# Side-chain swaps in a minibinder for an Alteromonas sediminis lipoprotein

The target is the ABC-type transport auxiliary lipoprotein component domain-containing protein from Alteromonas sediminis.

Target sequence: MRVYRLSIAIFLVALLNGCSSQSVSLQYYLLHTPNDSVSVSLPPDAQPLLIRLTNLSVSDYLMQRGLAVQTAENALHISTQHIWAEPFEAGFKKKLTHALGPDYKLIYTNTKKDDEYMLDLSLLHLVATYQGDAVLDARYTLSSPTGSTVNKAFQVKLDLDSDGYGHAVSVYRQAIVLLADDIKTQLSAMQ

Starting minibinder sequence: SIEKLKELLIKLIIKVAKAENEEEEKEVEKEVKKVIKTIKKLIEEQDNLPQVIHYIRIFIEAIKLQYSPDNEYIKEARKLQYKAIFLEDAQ

Predicted complex (target, then binder):
């Protein structure tokens, strides 16, 4: 018997006898974090390629203040204790822009400029499921300045390999990076 | 009951720590199945979910001594863990 296994076993049995100390309080979550704001910039003589976000549509359950989680095949729970720290759409835009950078930058001013790429994005799902994974499901249309268009569906399922709402949000952040990578792949192919 | 789950976990932890051969690993697997069955029953009853969640975490760490992270028992335990957490929040 390895000493390391015995040491772990003693520790685990001790945990079974310990009191679970849980405090119930509101928990707030960010998709775009202060650490993301510490950016890696382009060289001074380089400029990002600008992408105009012409439309962003998100499912209604994402617009709720509480985090939505799937409790059964056709059931969601909107948490009252786990809350988005800012409206989901705002956080999603910031995280997606960060994930596209530094080579690309989303813009969403009302004034259209010539020679811009355009992005129309529908986020159909971003949710932790009762099966222990997180699902991102999106559709987007990219348009080049020359009139080329790409319509694409993007779906990813990522395992939740730790517990808790905080881990679920970290996996959501990872799924958004994968969506951004897919968009960047299409942008590169259009050039 | 929650007390039965604790008793099964203690038995499992001891057996997995002692297992040195394939026969003893099969005995561990029998105990793993009993624990999973008991966890499922307790989740359906929705009683004392905070304690069940705590025990599932301990269960996962115990069976990592024998199983890799991509093993089906670890995946099943993780699924039950998330189900319990989400149901506990819904109460």
């Amino acid at each position: 018997m390895r000493v390391y296994r015995l040491s772990i076993a003693i520790f685990l049995v001790a945990l079974l006898n310990g009191c679970s100390s849980q405090s119930v309080s509101l928990q707030y979550y960010l998709l775009h974090t202060p650490n993301d704001s510490v950016s890696v910039s382009l060289p001074p003589d380089a400029q990002p390629l600008l992408i105009r976000l012409t439309n962003l549509s998100v499912s209604d359950y994402l617009m709720q203040r509480g985090l939505a989680v799937q409790t059964a095949e056709n059931a969601l729970h909107i948490s009252t204790q786990h809350i988005w720290a800012e409206p989901f759409e705002a956080g999603f835009k910031k995280k997606l822009t960060h994930a596209l950078g530094p080579d690309y930058k989303l813009i969403y001013t009302n004034t259209k400029k010539d020679d811009e790429y355009m992005l129309d994005l529908s986020l159909l799902h971003l949710v932790a499921t009762y099966q222990g994974d997180a699902v991102l499901d999106a559709r987007y249309t990219l348009s080049s300045p020359t009139g080329s268009t790409v319509n694409k569906a993007f779906q990813v399922k990522l395992d939740l390999d730790s517990d808790g709402y905080g881990h679920a949000v970290s996996v959501y952040r990872q799924a958004i990076v994968l969506l951004a990578d897919d968009i960047k792949t299409q942008l590169s192919a259009m050039q | 009951s929650i007390e039965k789950l604790k008793e099964l976990l203690i038995k499992l932890i001891i057996k997995v720590a002692k297992a040195e051969n394939e026969e003893e690993e099969k005995e561990v697997e029998k105990e793993v199945k009993k624990v999973i069955k008991t966890i499922k029953k307790l989740i359906e009853e929705q009683d004392n979910l905070p304690q069940v969640i705590h025990y599932i975490r301990i269960f996962i760490e115990a069976i990592k001594l024998q199983y890799s992270p991509d093993n089906e028992y670890i995946k099943e335990a993780r699924k039950l863990q998330y189900k319990a957490i989400f149901l506990e929040d819904a109460q």

Every structure and binding outcome here is a computational prediction, and none comes from an assay.

## Tyr55→Met and Phe86→Leu

What happens when the binder trades Tyr55 for methionine and Phe86 for leucine?

Predicted binding is much weaker, and the starting design remains the incumbent, the best design so far. Tyr55, in the binder's third helix, rests against target Leu16, while Phe86, in the fourth, meets target Val69, Ala128 and Tyr165. The mutant cannot be placed reliably, so its contacts are unknown. Losing a broad aromatic ring may leave either patch poorly covered, but the two swaps cannot be judged separately.

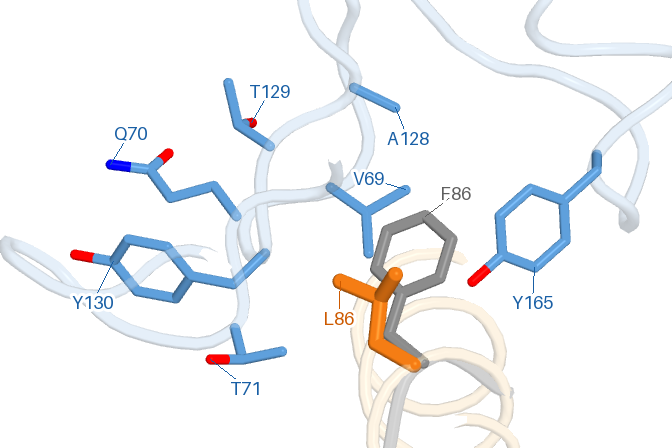
Phe86→Leu, laid onto the earlier design's pose near target Val69, Ala128 and Tyr165, with the old side chain gray, the new one orange and target residues blue. In every panel, a dashed line is a polar contact in that particular model; the discussion ignores those that don't recur across predictions.

## Ile13→Thr

How does the binder's first helix take to threonine in place of Ile13?

Predicted binding hardly changes, and the incumbent stays. Threonine lies against target Ala9, Leu12 and Val13, just as isoleucine does, although binder Lys6 loses touch with target Leu16 and binder Ile85 with target Asp163. Threonine is also branched next to the backbone and has a methyl group, which may be enough for this nonpolar surface.

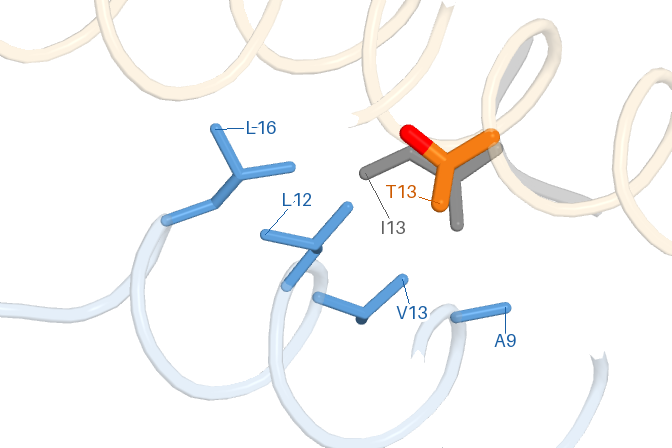
Ile13→Thr beside target Ala9, Leu12, Val13 and Leu16.

## Leu9→Val and Arg78→Tyr

What comes of pairing Leu9→Val in the first helix with Arg78→Tyr in the fourth?

Predicted binding is stronger, and this mutant becomes the incumbent. Valine keeps leucine's contact with target Leu16. Arg78 touches target Asp161 and hydrogen-bonds to its backbone, whereas tyrosine gives up that bond and lies along the loop of Asp161, Ser162 and Asp163.

Nearby, binder Lys75 gains a salt bridge to target Asp159, and binder Tyr82 now touches target Gly164 and hydrogen-bonds to its backbone. Binder Gln81 and Ile85 no longer press against target Asp163, nor Lys6 against target Leu16. The flat ring may seat the fourth helix better on the loop, though valine could share the credit.

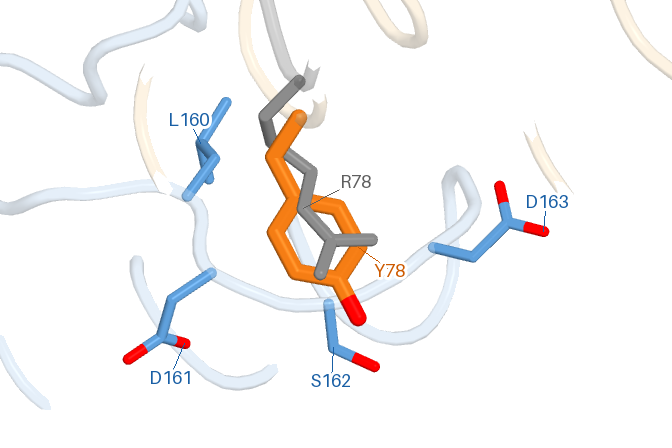
Arg78→Tyr beside target Leu160, Asp161, Ser162 and Asp163.

## Glu20→Asp and Tyr78→Arg

Suppose binder Glu20 shortens to aspartate while Tyr78 returns to arginine: what follows?

The mutant has weaker predicted binding, so Glu20 and Tyr78 stay. From its loop, Asp20 preserves glutamate's salt bridge to target Arg2. Arg78 regains the hydrogen bond to the backbone of target Asp161 and touches Leu160 through Ser162, but lacks tyrosine's contact with Asp163.

Binder Gln81 settles against Asp163 again, while the Lys75 salt bridge, the bond from Tyr82 to target Gly164 and a contact between binder Lys79 and target Gly132 disappear. This suggests that tyrosine supports its neighbours' interactions, although neither mutant changes position 78 alone.

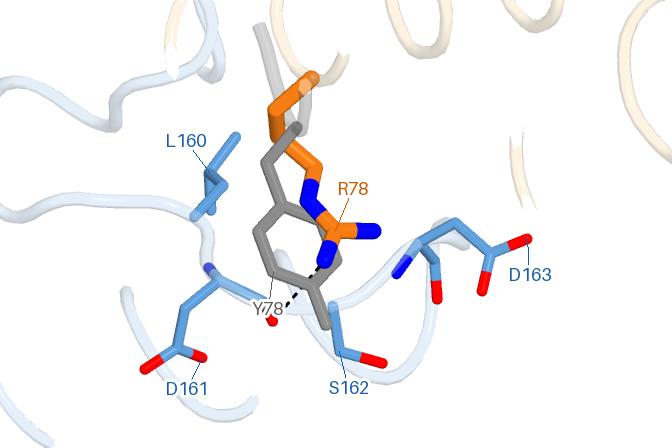
Tyr78→Arg next to the target loop from Leu160 to Asp163.

## Pro50→Val and Arg57→Glu

Where do Pro50→Val and Arg57→Glu, both in the third helix, leave the binder?

They leave it with far weaker predicted binding, and neither is kept. Pro50 has no lasting contact with the target, but Arg57 lies against target Asp163 and forms a salt bridge with it. The mutant has no dependable pose. Replacing an attraction with two facing negative charges is a likely cause, though an effect of valine on the helix cannot be excluded.

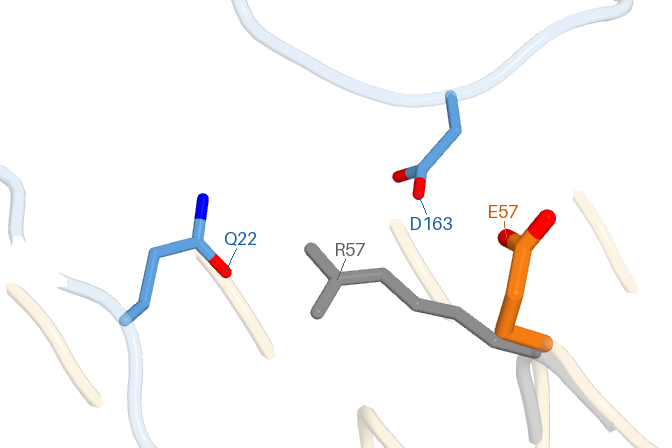
Arg57→Glu, laid onto the earlier design's pose near target Gln22 and Asp163.

## His54→Thr

What does threonine do in place of His54 in the binder's third helix?

It makes predicted binding weaker, and the incumbent holds. Histidine hydrogen-bonds to the backbone of target Leu15, near the end of a target helix. Threonine makes no consistent contact with the target. Its hydroxyl can form hydrogen bonds, but probably sits on too short a side chain to reach.

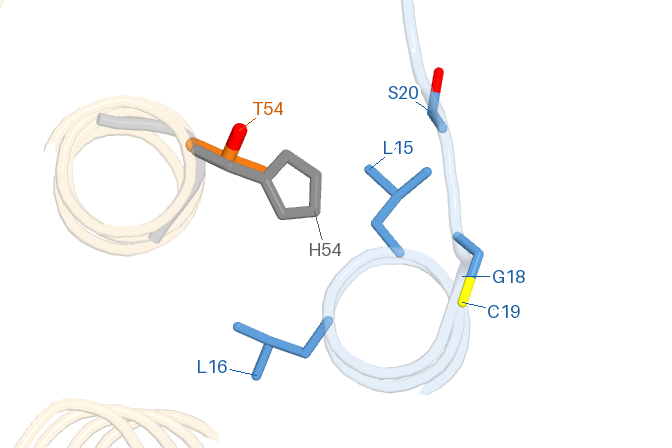
His54→Thr near target Leu15, Leu16 and Ser20.

## His54→Met

And what about methionine at binder position 54?

Predicted binding is much weaker, so histidine stays. Methionine has more reach than threonine, but its side chain cannot donate a hydrogen bond to the backbone of target Leu15. The position seems to need both reach and a well-placed donor. With no trustworthy pose for the mutant, contacts cannot explain why methionine fares worse than threonine.

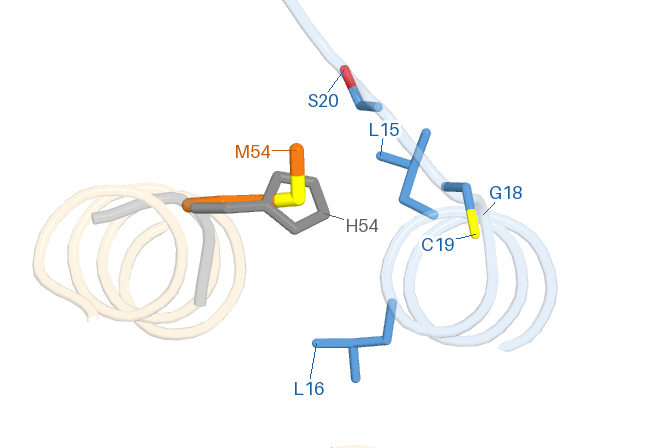
His54→Met with target Leu15, Leu16 and Ser20 alongside.

## Gln81→Glu

How does the fourth helix respond when Gln81 becomes glutamate?

The response is far weaker predicted binding, and the swap is dropped. In the incumbent, Gln81 hydrogen-bonds to target Asp163. Glutamate has nearly the same shape, but replaces the amide with a negative carboxylate that cannot donate that bond. No reliable pose emerges, plausibly because the two acids repel each other.

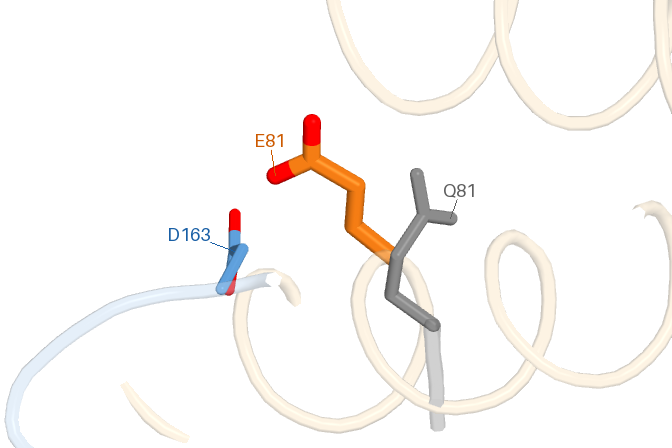
Gln81→Glu beside target Asp163.

## His54→Lys and Asp89→Ser

What is the effect of putting lysine at binder position 54 and serine at 89?

Predicted binding ends up much weaker, leaving the incumbent in place. Besides removing the histidine that bonds to target Leu15, the mutant loses Asp89, which hydrogen-bonds from the fourth helix to target His77, Ser79 and Tyr165. Its placement is too uncertain to reveal new contacts. Flexible lysine may not hold a donor where histidine's ring does, and serine is probably too small to span aspartate's partners. Either swap, or both, could be responsible.

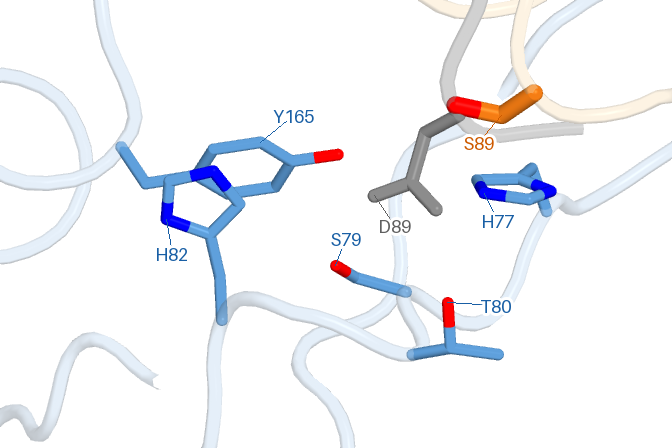
Asp89→Ser among target His77, Ser79 and Tyr165.

## Gln81→Leu

What if binder Gln81 becomes leucine?

Predicted binding is stronger, and the mutant takes over as the incumbent. Glutamine's hydrogen bond to target Asp163 gives way to simple close contact between leucine and the same residue, so that bond is evidently dispensable. Leucine may cover the aspartate's nonpolar atoms without bringing a like charge near it, as glutamate would, and its liking for helices could also help.

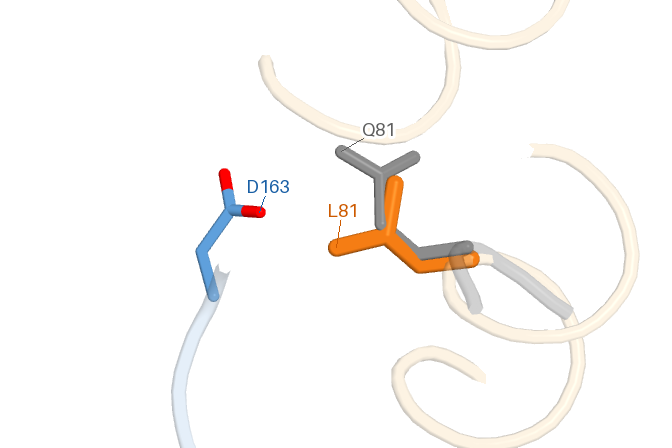
Gln81→Leu next to target Asp163.

## Pro50→Ala and Ile85→Met

How do Pro50→Ala in the third helix and Ile85→Met in the fourth fare together?

Together they give stronger predicted binding, and both enter the new incumbent. Like proline, Ala50 has no persistent contact with the target. Ile85 touches target Tyr165, and methionine extends that contact to Gly164. Its longer, unbranched chain may fit better over the glycine, while alanine may act through the binder's own helix. Their separate contributions are unknown.

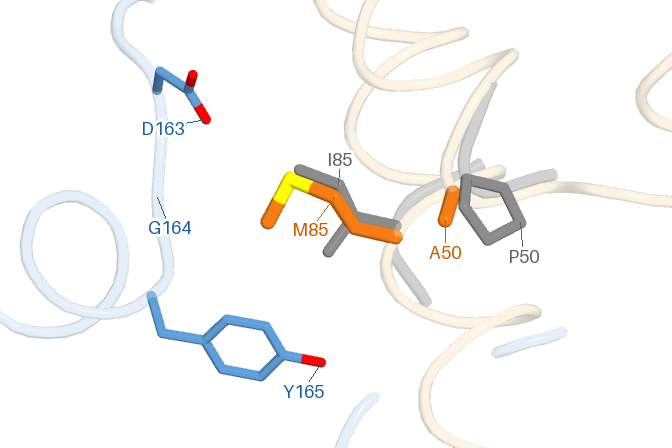
Ile85→Met and Pro50→Ala, with target Asp163, Gly164 and Tyr165.

## Glu61→Met and Gln66→Leu

What happens when the third helix takes methionine for Glu61 and leucine for Gln66?

The incumbent stays, as predicted binding is about the same. Methionine leans on target Leu12 as glutamate does, and leucine, like glutamine, only grazes target Arg5. A backbone hydrogen bond to Arg5 shifts from binder Leu65 to Ala19. Glutamate's carbon stem may already supply the contact that Leu12 can use.

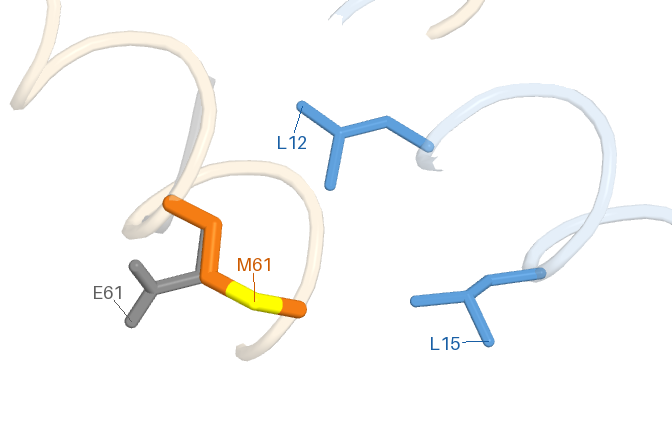
Glu61→Met near target Leu12 and Leu15.

## Ile43→Val

What does trimming Ile43 to valine in the binder's second helix do?

It leaves predicted binding essentially unchanged and is not carried forward. Neither side chain makes regular contact with the target, and the binder's fold appears to tolerate the missing carbon.

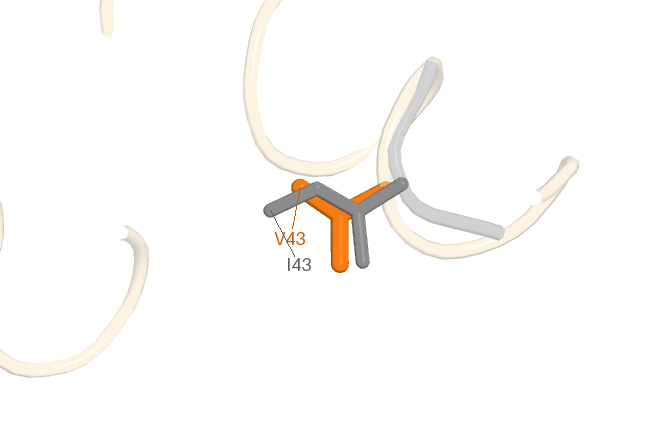
Ile43→Val, with no target residue close enough to be drawn.

## Ile13→Thr and Gln66→Leu

How do Ile13→Thr and Gln66→Leu behave when combined on the present incumbent?

Predicted binding stays level, and neither swap is adopted. Threonine again keeps isoleucine's contacts with target Ala9, Leu12 and Val13, and position 66 still only brushes target Arg5. The backbone bond to Arg5 again moves from binder Leu65 to Ala19, hinting that Leu66, common to both mutants showing this shift, is behind it.

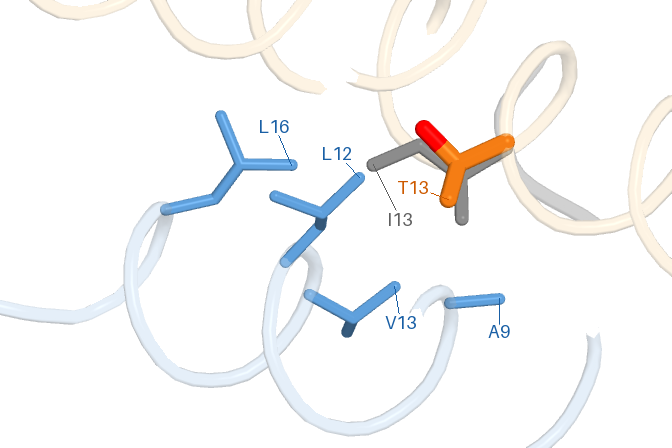
Ile13→Thr facing target Ala9, Leu12 and Val13.

## Val16→Ile and Tyr55→Phe

What follows from Val16→Ile in the first helix along with Tyr55→Phe in the third?

There is no real change in predicted binding, and the incumbent stands. Binder position 16 hydrogen-bonds to target Arg5 through its backbone, which the swap preserves. Phenylalanine keeps tyrosine's contact with target Leu16, suggesting that the hydroxyl adds little. Binder His54 loses contact with target Ser20 at no evident net cost.

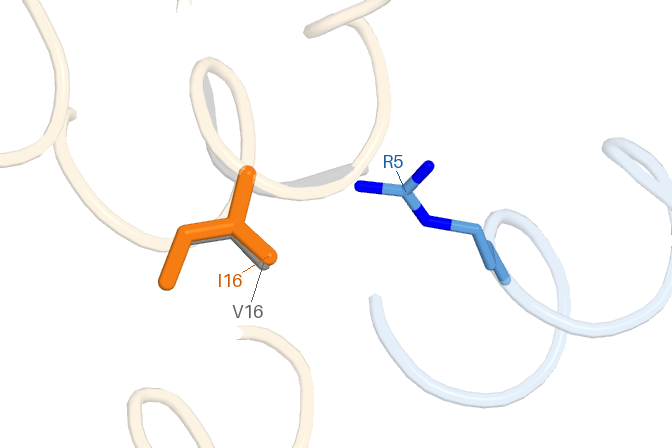
Val16→Ile beside target Arg5.

## The resulting design

Which design comes out best overall?

It is the mutant carrying Leu9→Val, Pro50→Ala, Arg78→Tyr, Gln81→Leu and Ile85→Met. Its predicted binding is far stronger than the starting design's, and its interface is modelled with confidence.

Final minibinder sequence: SIEKLKELVIKLIIKVAKAENEEEEKEVEKEVKKVIKTIKKLIEEQDNLAQVIHYIRIFIEAIKLQYSPDNEYIKEAYKLLYKAMFLEDAQ

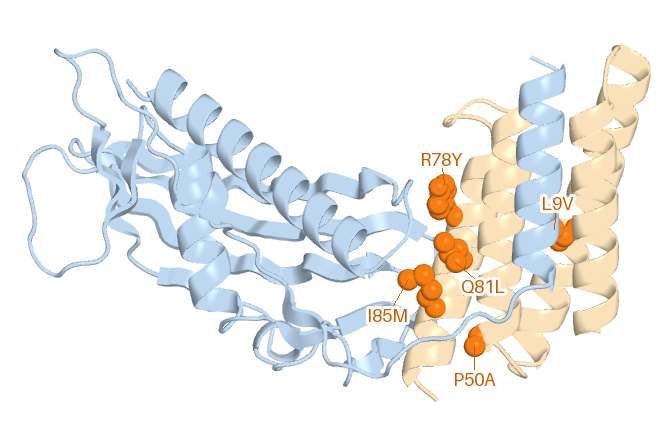
The whole final complex, with the target pale blue, the binder pale orange and side chains that differ from the start as orange spheres.

## What the target wants from a binder

Which positions carry the interface, and what suits them?

Along the target helix bearing Leu12, Leu15 and Leu16, the predictions favor a largely nonpolar face, supplied by binder Val9, Ile10, Ile13, Tyr55 and Ile58. Threonine is tolerated at 13 and phenylalanine at 55. Position 54 does best with histidine, which bonds to the backbone of target Leu15.

Around the target's acidic loop, the predictions favor binder Arg57 and Lys75 opposite Asp163 and Asp159, the rings of Tyr78 and Tyr82 along the loop, and uncharged Leu81 and Met85 beside Asp163 through Tyr165. Further on, the best design keeps aromatic Phe86 against target Val69 and Ala128, and Asp89 bonded to target His77, Ser79 and Tyr165. Of these positions, only 81 is tested alone.

What should a design avoid?

The predictions argue most directly against an acid facing target Asp163 and against replacing binder His54. Giving up the rings at 55 and 86, or the carboxylate at 89, also looks risky, though that evidence comes only from paired swaps.